Changing a minibinder against NHP2-like protein 1

The target is NHP2-like protein 1 from Andropogoneae: MESVVNPKAYPLADAQLTMGILDIIQQAANYKQLKKGANEATKTLNRGISEFVVMAADTEPLEILLHLPLLAEDKNVPYVFVPSKQALGRACGVTRPVIACSVTSNEGSQLKLQIQGLKDSIEKLLI

The starting design is a minibinder of 79 residues: QYSDREIVKGIIDAYKELAIQKGIIEEGADESDNYADILTFAYDQEVEDNPEEYENLSEIERDIAVLRALRRKGRRRLQ

The two are predicted to dock like this:
């Protein structure tokens, strides 16, 4: 296979995990637990309200996103790449691409168990 | 020829004194605890300093342009 994902897009979710991630992002958008954009994701890490961060591996240039893994590691927040900014945009509820987003904390959220399950899965990739 | 960690550190170094001066972080605070604050400040400062470069861009175009500009400043700091 000669189709190449940038190796700096680590970790990259497989197809099954990507489906779960995009599904929870869509639900998080509906519950207003989602911030879209690289700068908005940085702000959620700064404020300590991020549950996990998702980035698009086909962002050009990818290097504009690479502070997010560093910041997430510093804050012990899981992070992961999905293959497509178009798919990420659709999951976020917009018709344009989204290169990064952050699922945010809500103590009363109906999504709490699903979010924790995805965080656990993402953390296993980071080992 | 710089790693992404080195470039980010260069950005941090370029903006940390101004961030202290503006009260964004405290003088003497652990730098590693404040990277996100300094990077957020650096983004906002770049937009504030160069509004004409960013005012007609969509949000995604602005993020790309600003973050590329910050990375150039980080590389210059390392030289």
């Amino acid at each position: 296979m000669e189709s190449v994902v940038n190796p700096k897009a680590y970790p990259l979710a497989d197809a099954q995990l990507t489906m779960g991630i995009l599904d929870i992002i869509q639900q998080a958008a509906n519950y207003k637990q989602l911030k879209k954009g690289a700068n908005e994701a940085t702000k959620t890490l700064n404020r300590g309200i991020s549950e996990f961060v998702v980035m698009a591996a086909d962002t050009e240039p990818l290097e504009i996103l690479l502070h997010l893994p560093l910041l997430a590691e510093d804050k012990n927040v899981p992070y992961v790449f999905v293959p497509s900014k178009q798919a990420l945009g659709r999951a976020c509820g917009v018709t344009r691409p989204v290169i990064a987003c952050s699922v945010t904390s809500n103590e009363g959220s109906q999504l709490k168990l699903q979010i924790q399950g995805l965080k656990d899965s993402i953390e296993k990739l980071l080992i | 020829q710089y790693s992404d960690r080195e470039i980010v550190k260069g950005i941090i170094d370029a903006y940390k004194e101004l961030a202290i001066q503006k009260g964004i972080i405290e003088e003497g605070a652990d730098e590693s605890d404040n990277y996100a604050d300094i990077l957020t400040f650096a983004y906002d400062q770049e937009v504030e300093d160069n509004p004409e470069e960013y005012e007609n861009l969509s949000e995604i175009e602005r993020d790309i342009a600003v973050l590329r500009a910050l990375r150039r400043k980080g590389r210059r700091r390392l030289q």

Every structure and every effect on binding described here is a computer prediction, not a measurement.

What does A36H do in the binder's second helix? The starting design has no reliable placement on the target, so Ala36 has no contacts to name. Predicted affinity is lower, although the comparison is doubtful because the mutant cannot be placed either. No contacts explain the result, and the start remains the working design.

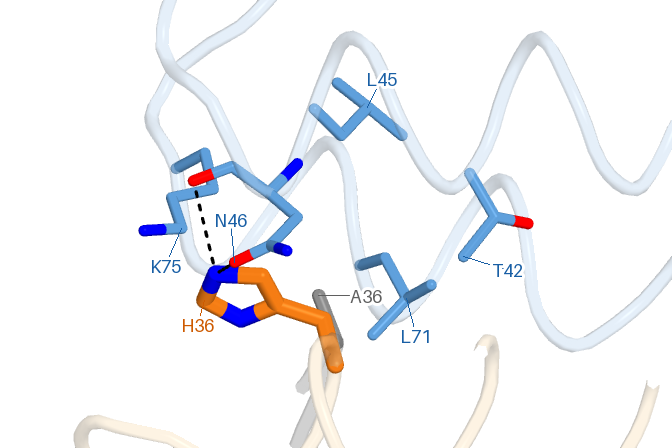
A36H is shown near target Thr42, Asn46 and Leu71, with the old side chain in gray, the new one in orange and target residues in blue. The close-ups each come from a single predicted structure, whose polar contacts are dashed; only those that persist from model to model count as bonds in the text.

What about E59D and I60N together, at two third-helix positions whose contacts are likewise unknown? This mutant is more likely to bind, by the model, and becomes the working design. It settles into a defined position, with binder Asn60 against target Ile99 and binder Asp59 just grazing target Arg96. Either change, or both, could be responsible.

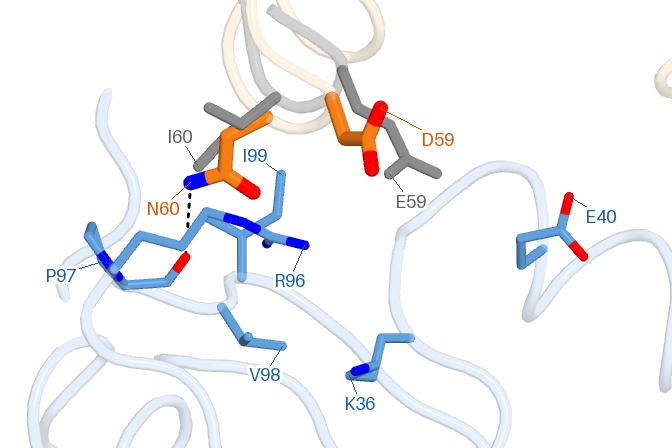
E59D and I60N are shown with target Arg96, Pro97, Val98 and Ile99.

How does the binder respond to Y43F with R68E? Its Tyr43 rests on target Asn39, and its Arg68 lies against target Pro61 and Ile64. Predicted affinity is lower, and neither change is kept. Phe43 still meets target Asn39, while Glu68 keeps only the contact with target Pro61. The shorter, acidic side chain may cover this nonpolar patch poorly, though losing the tyrosine hydroxyl could also matter.

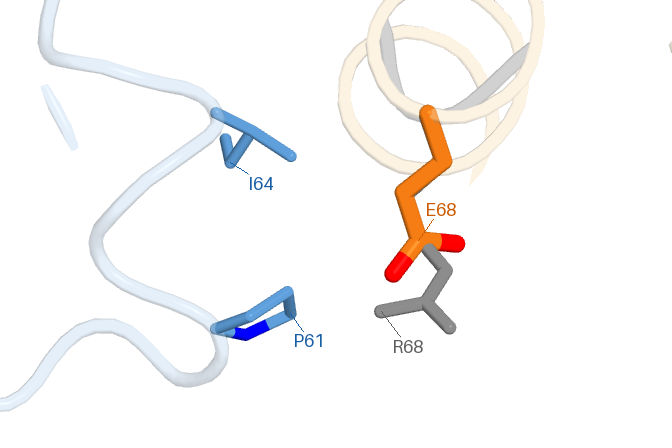
R68E is shown beside target Pro61 and Ile64.

What happens when A36M is paired with D63G? Binder Ala36 now sits against target Asn46 and Leu71, while binder Asp63 touches target Ala38 and hydrogen bonds to the backbone of Ala38 and Asn39. The model finds this mutant far less likely to bind and gives it no dependable position, so it is dropped. Glycine cannot make those side-chain bonds, and methionine may crowd the space around alanine, but the two effects cannot be separated.

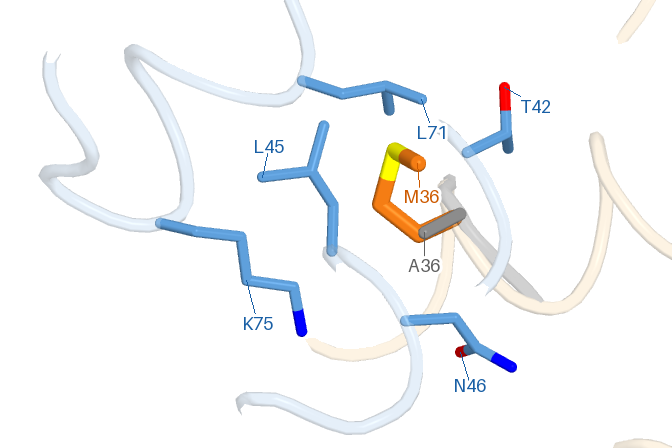
A36M is overlaid on the earlier design's pose, near target Leu45, Asn46 and Leu71.

What comes of R5Q in the first helix, where binder Arg5 leans on target Leu70? Predicted affinity is lower, so arginine stays. Gln5 hardly reaches the leucine, which suggests that arginine's long side chain supplies useful packing.

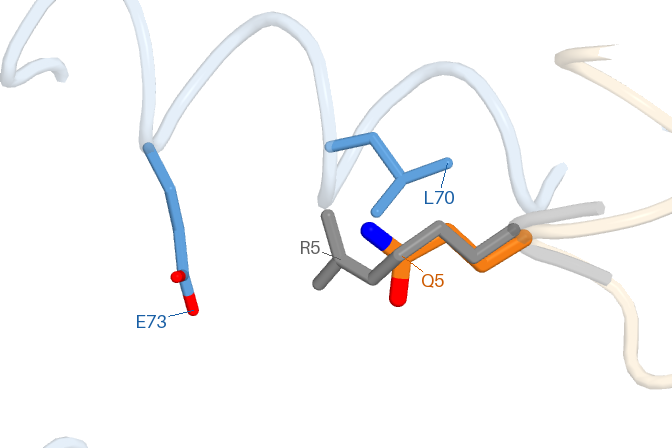
R5Q is shown with target Leu70 and Glu73.

How does Y43Q fare, given that binder Tyr43 lies against target Asn39? Binding is far less likely, by the model, and the change is discarded. The mutant has no trustworthy placement. Glutamine can form hydrogen bonds, but it probably cannot replace the broad, rigid face of an aromatic ring.

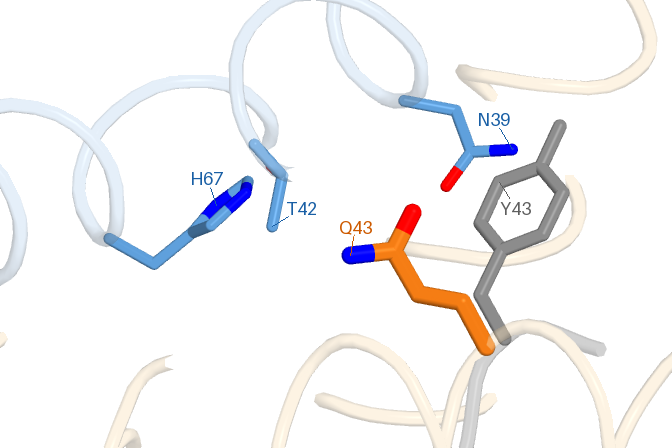
Y43Q is shown among target Asn39, Thr42 and His67.

And Y43R, at the same contact with target Asn39? Predicted affinity is again far lower than the working design's, and the binder's position becomes uncertain. Length and positive charge appear to be no substitute for the ring, so Tyr43 is retained.

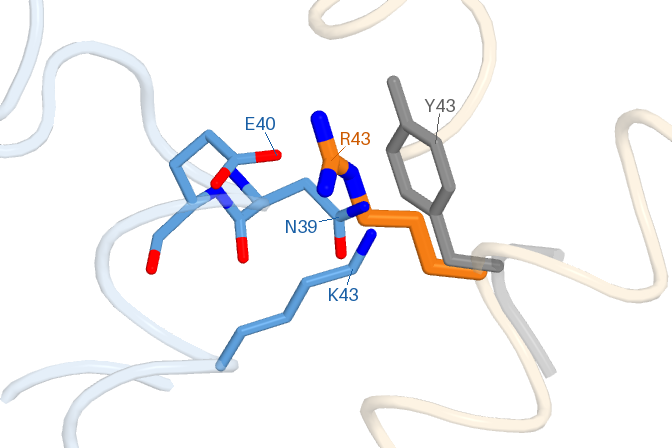
Y43R is overlaid on the earlier design's pose, near target Asn39, Glu40 and Lys43.

What is the effect of R71K in the third helix? Binder Arg71 lies along target Glu63 and hydrogen bonds to its backbone. The mutant has lower predicted affinity and is set aside. The model cannot place it with confidence, so positive charge alone seems insufficient. Lysine lacks arginine's broad, flat tip, which may help the side chain sit on this surface.

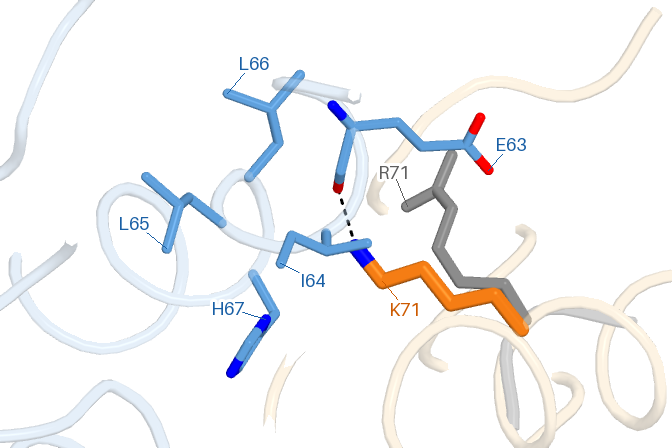
R71K is shown beside the target stretch from Glu63 to His67.

What do D4M and L67M do together? Binder Asp4 forms a salt bridge with target Lys8 and touches target Leu66, while binder Leu67 nestles against target Ile64 and His67. By the model, the mutant is much less likely to bind, and both changes are left behind. No clear arrangement emerges. Methionine cannot form the salt bridge and is more flexible than leucine, so either change might account for the loss.

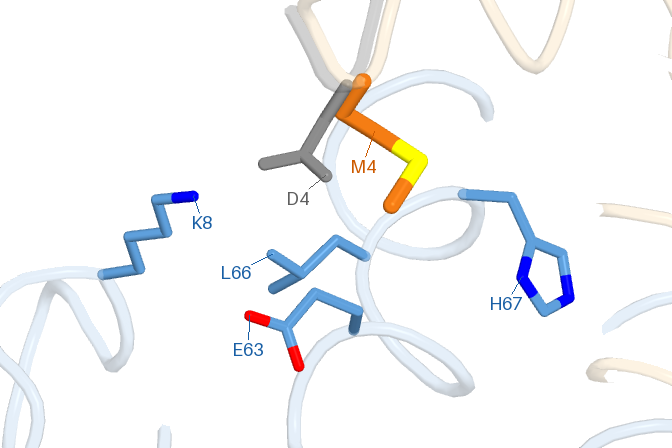
D4M is shown with target Lys8, Glu63, Leu66 and His67.

What follows from D63T alone, where binder Asp63 bonds to the backbone of target Ala38 and Asn39? Predicted affinity is much lower, the complex is no longer well defined, and aspartate stays. These target residues begin a helix, where exposed backbone NH groups often welcome a negative charge. Neutral, branched threonine probably cannot engage them as a carboxylate does.

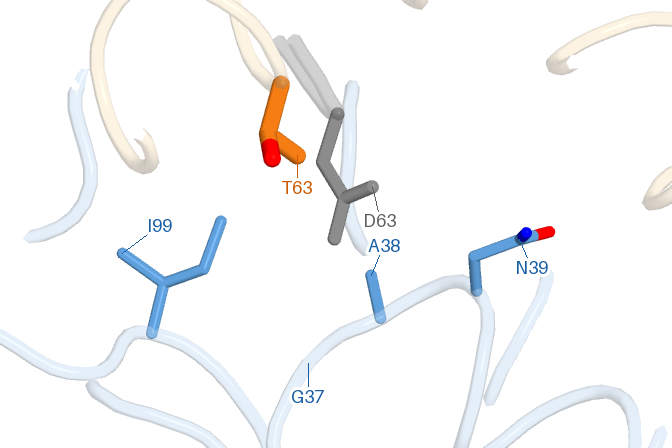
D63T is shown near target Gly37, Ala38, Asn39 and Ile99.

How does the pair D4W and D37N turn out? Binder Asp4 pairs with target Lys8 and touches target Leu66, and binder Asp37 hydrogen bonds to target Asn46 through both backbone and side chain. The model rates binding as far less likely, so the working design is unchanged. With no reliable structure, the cause is uncertain. Trading a salt bridge for a bulky ring is a plausible one, but D37N may contribute.

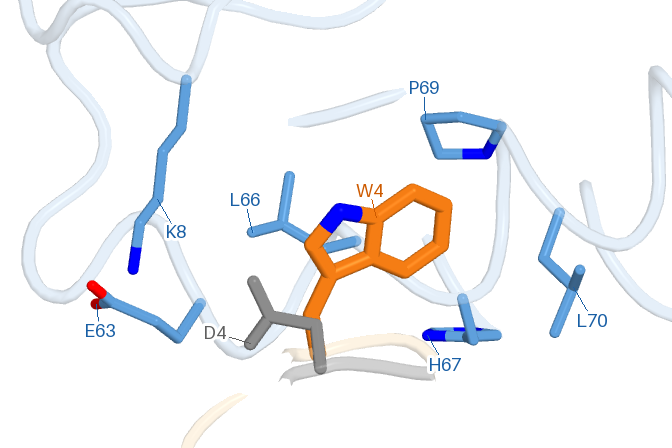
D4W is shown with target Lys8, Leu66, Pro69 and Leu70.

What does R71W do where binder Arg71 meets target Glu63 and bonds to its backbone? Predicted affinity is higher, and the change joins the working design. Trp71 spreads across target Glu63, Ile64 and Leu66. Elsewhere, binder Arg75 gains a salt bridge with target Glu63, while binder Asn60 eases away from target Ile99. Taken with the lysine mutant, this suggests that broad packing matters more here than charge or the backbone bond.

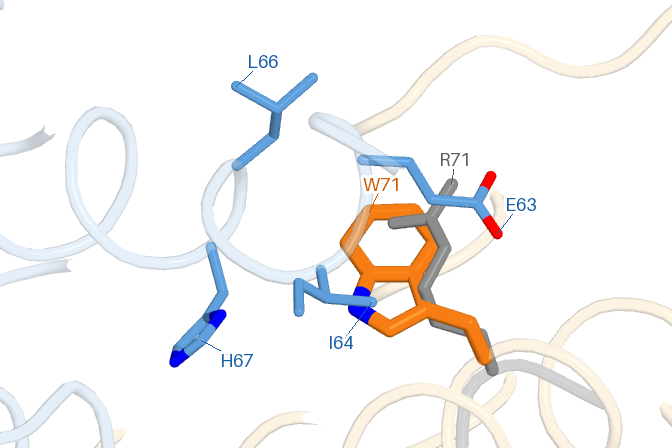
R71W is shown with target Glu63, Ile64, Leu66 and His67.

What happens with D63G and I64L? Binder Asp63 now bonds to the backbone of target Ala38, and the binder's Ile64 touches the target's own Ile64. This mutant is far less likely to bind, by the model, and is not kept. Like the other mutants lacking Asp63, it has no settled position. That points to the missing carboxylate, although the leucine's share is unknown.

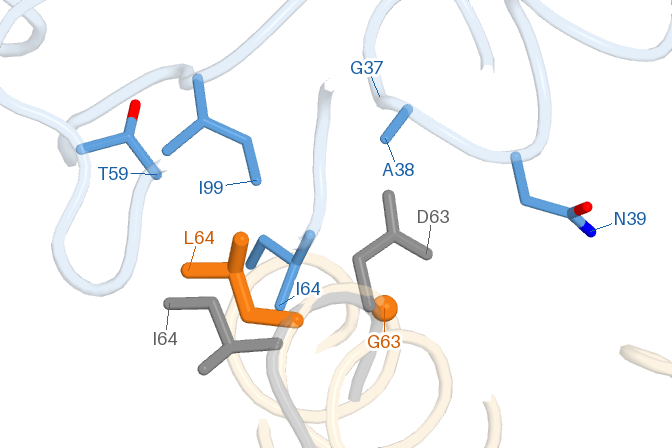
D63G and I64L are overlaid on the earlier design's pose, near target Ala38, Asn39 and Ile64.

What about L39F with Y43V in the second helix? Binder Leu39 fits against target His67 and Leu71, and binder Tyr43 still covers target Asn39. Predicted affinity comes out far lower, with no credible placement, and both original residues stay. Valine removes the ring, as glutamine and arginine did, which may be enough to explain it. The larger Phe39 could also crowd its neighbours.

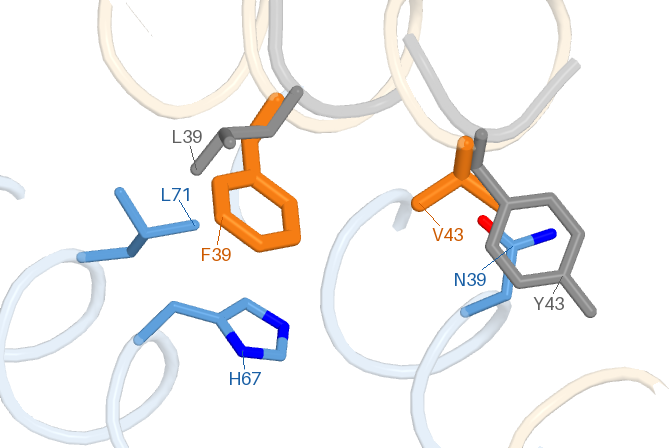
L39F and Y43V are shown with target Asn39, His67 and Leu71.

How does R5M fare at the contact between binder Arg5 and target Leu70? The model makes binding much less likely, so the change is dropped. Met5 only brushes the leucine. Farther away, binder Arg68 loses target Ile64 and binder Trp71 loses target Leu66, hinting that the binder shifts. A nonpolar side chain apparently does not guarantee good packing, even beside a leucine.

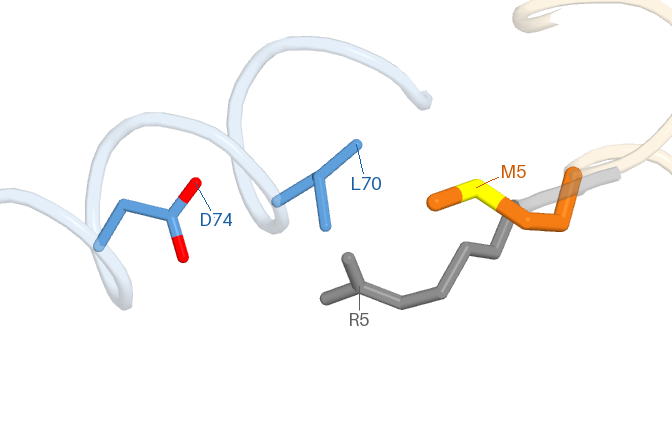
R5M is shown near target Leu70 and Asp74.

What results from D4Y with L67E? Binder Asp4 contacts target Lys8 and Leu66, the first through a salt bridge, and binder Leu67 rests on target Ile64 and His67. Predicted affinity is far lower, and neither change goes forward. The mutant cannot be positioned reliably. It gives up a charge pair and puts an acid into a largely nonpolar contact, either of which could be costly.

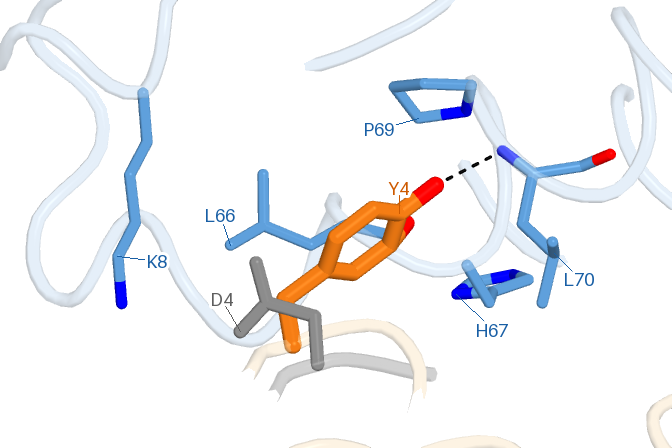
D4Y is shown with target Lys8, Leu66, His67 and Leu70.

What does N60Y do, now that binder Asn60 only skims target Pro97, Val98 and Ile99? The mutant is more likely to bind, by the model, and becomes the working design. Tyr60 lies against target Lys85, Pro97 and Ile99. Its ring probably reaches a mostly nonpolar stretch of loop that the small asparagine leaves uncovered.

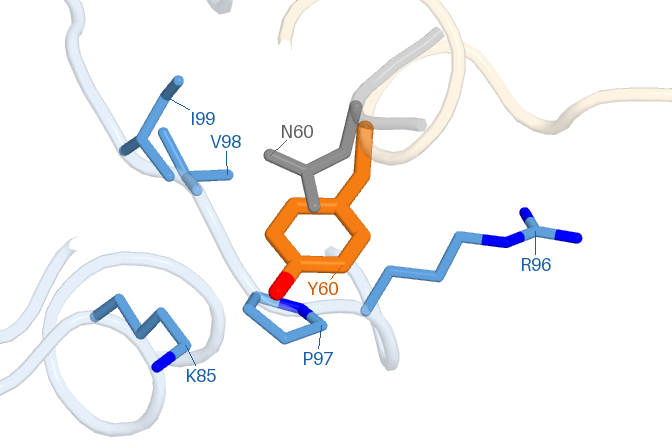
N60Y is shown with target Lys85 and the loop from Arg96 to Ile99.

How do Y35R and D37A work out together? Binder Tyr35 makes only glancing contact with target Leu71, and binder Asp37 hydrogen bonds to target Asn46. Predicted affinity is higher, and both changes are kept. Arg35 lies on target Leu70 and forms a salt bridge with target Asp74, while Ala37 bonds to target Asn46 through its backbone. Binder Arg5 also gains a salt bridge with target Glu73, and binder Asp4 adds packing against target Lys8. Better charge matching along this acidic part of the target is a likely reason, though neither change is tested alone.

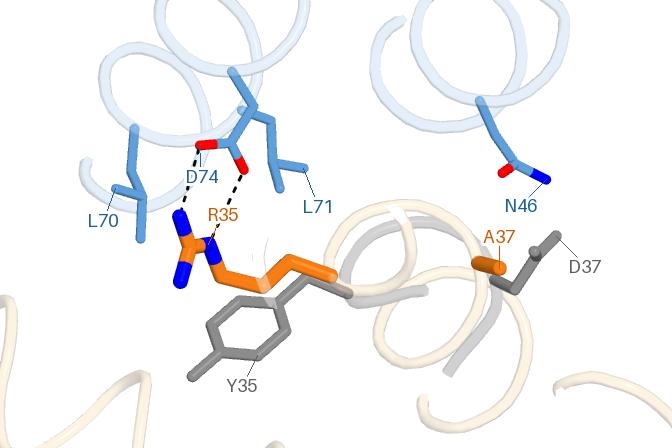
Y35R and D37A are shown with target Asn46, Leu70, Leu71 and Asp74.

Which design comes out best overall? It carries Y35R, D37A, E59D, I60Y (by way of asparagine) and R71W. Its predicted affinity is far higher than the starting design's, and its interface is modelled with confidence.

Its sequence is: QYSDREIVKGIIDAYKELAIQKGIIEEGADESDNRAAILTFAYDQEVEDNPEEYENLSDYERDIAVLRALWRKGRRRLQ

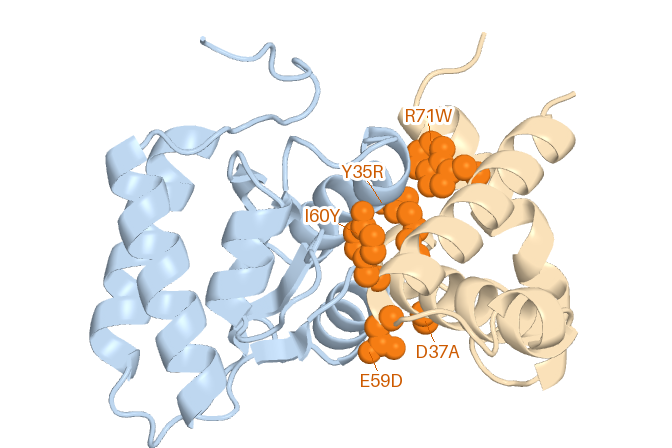
The whole final complex is shown with the target in pale blue, the binder in pale orange and the side chains that differ from the start as orange spheres.

What, then, does this target want from a binder? The predictions favor nonpolar cover for the target helix bearing Ile64, Leu66, His67, Leu70 and Leu71, supplied by binder Val8, Ala36, Leu39, Ile64, Leu67 and Trp71. They favor aromatic rings at three binder positions: tryptophan at 71, tyrosine at 43 against target Asn39, and tyrosine at 60 against target Pro97 and Ile99.

Around that core, they favor matched polar partners. Binder Asp63 bonds to the backbone of target Ala38, and binder Asp4 pairs with target Lys8. Binder Arg5, Arg35 and Arg75 meet target Glu73, Asp74 and Glu63, respectively. At binder position 37, alanine appears sufficient because the backbone makes the bond.

The predictions argue against replacing binder Asp63, removing the ring at 43, exchanging Arg5 for glutamine or methionine, or putting lysine at 71. Bulkier residues at binder positions 36 and 39, large uncharged ones at 4, and acids at 67 and 68 also look unfavorable, though that evidence comes from paired changes or uncertain structures.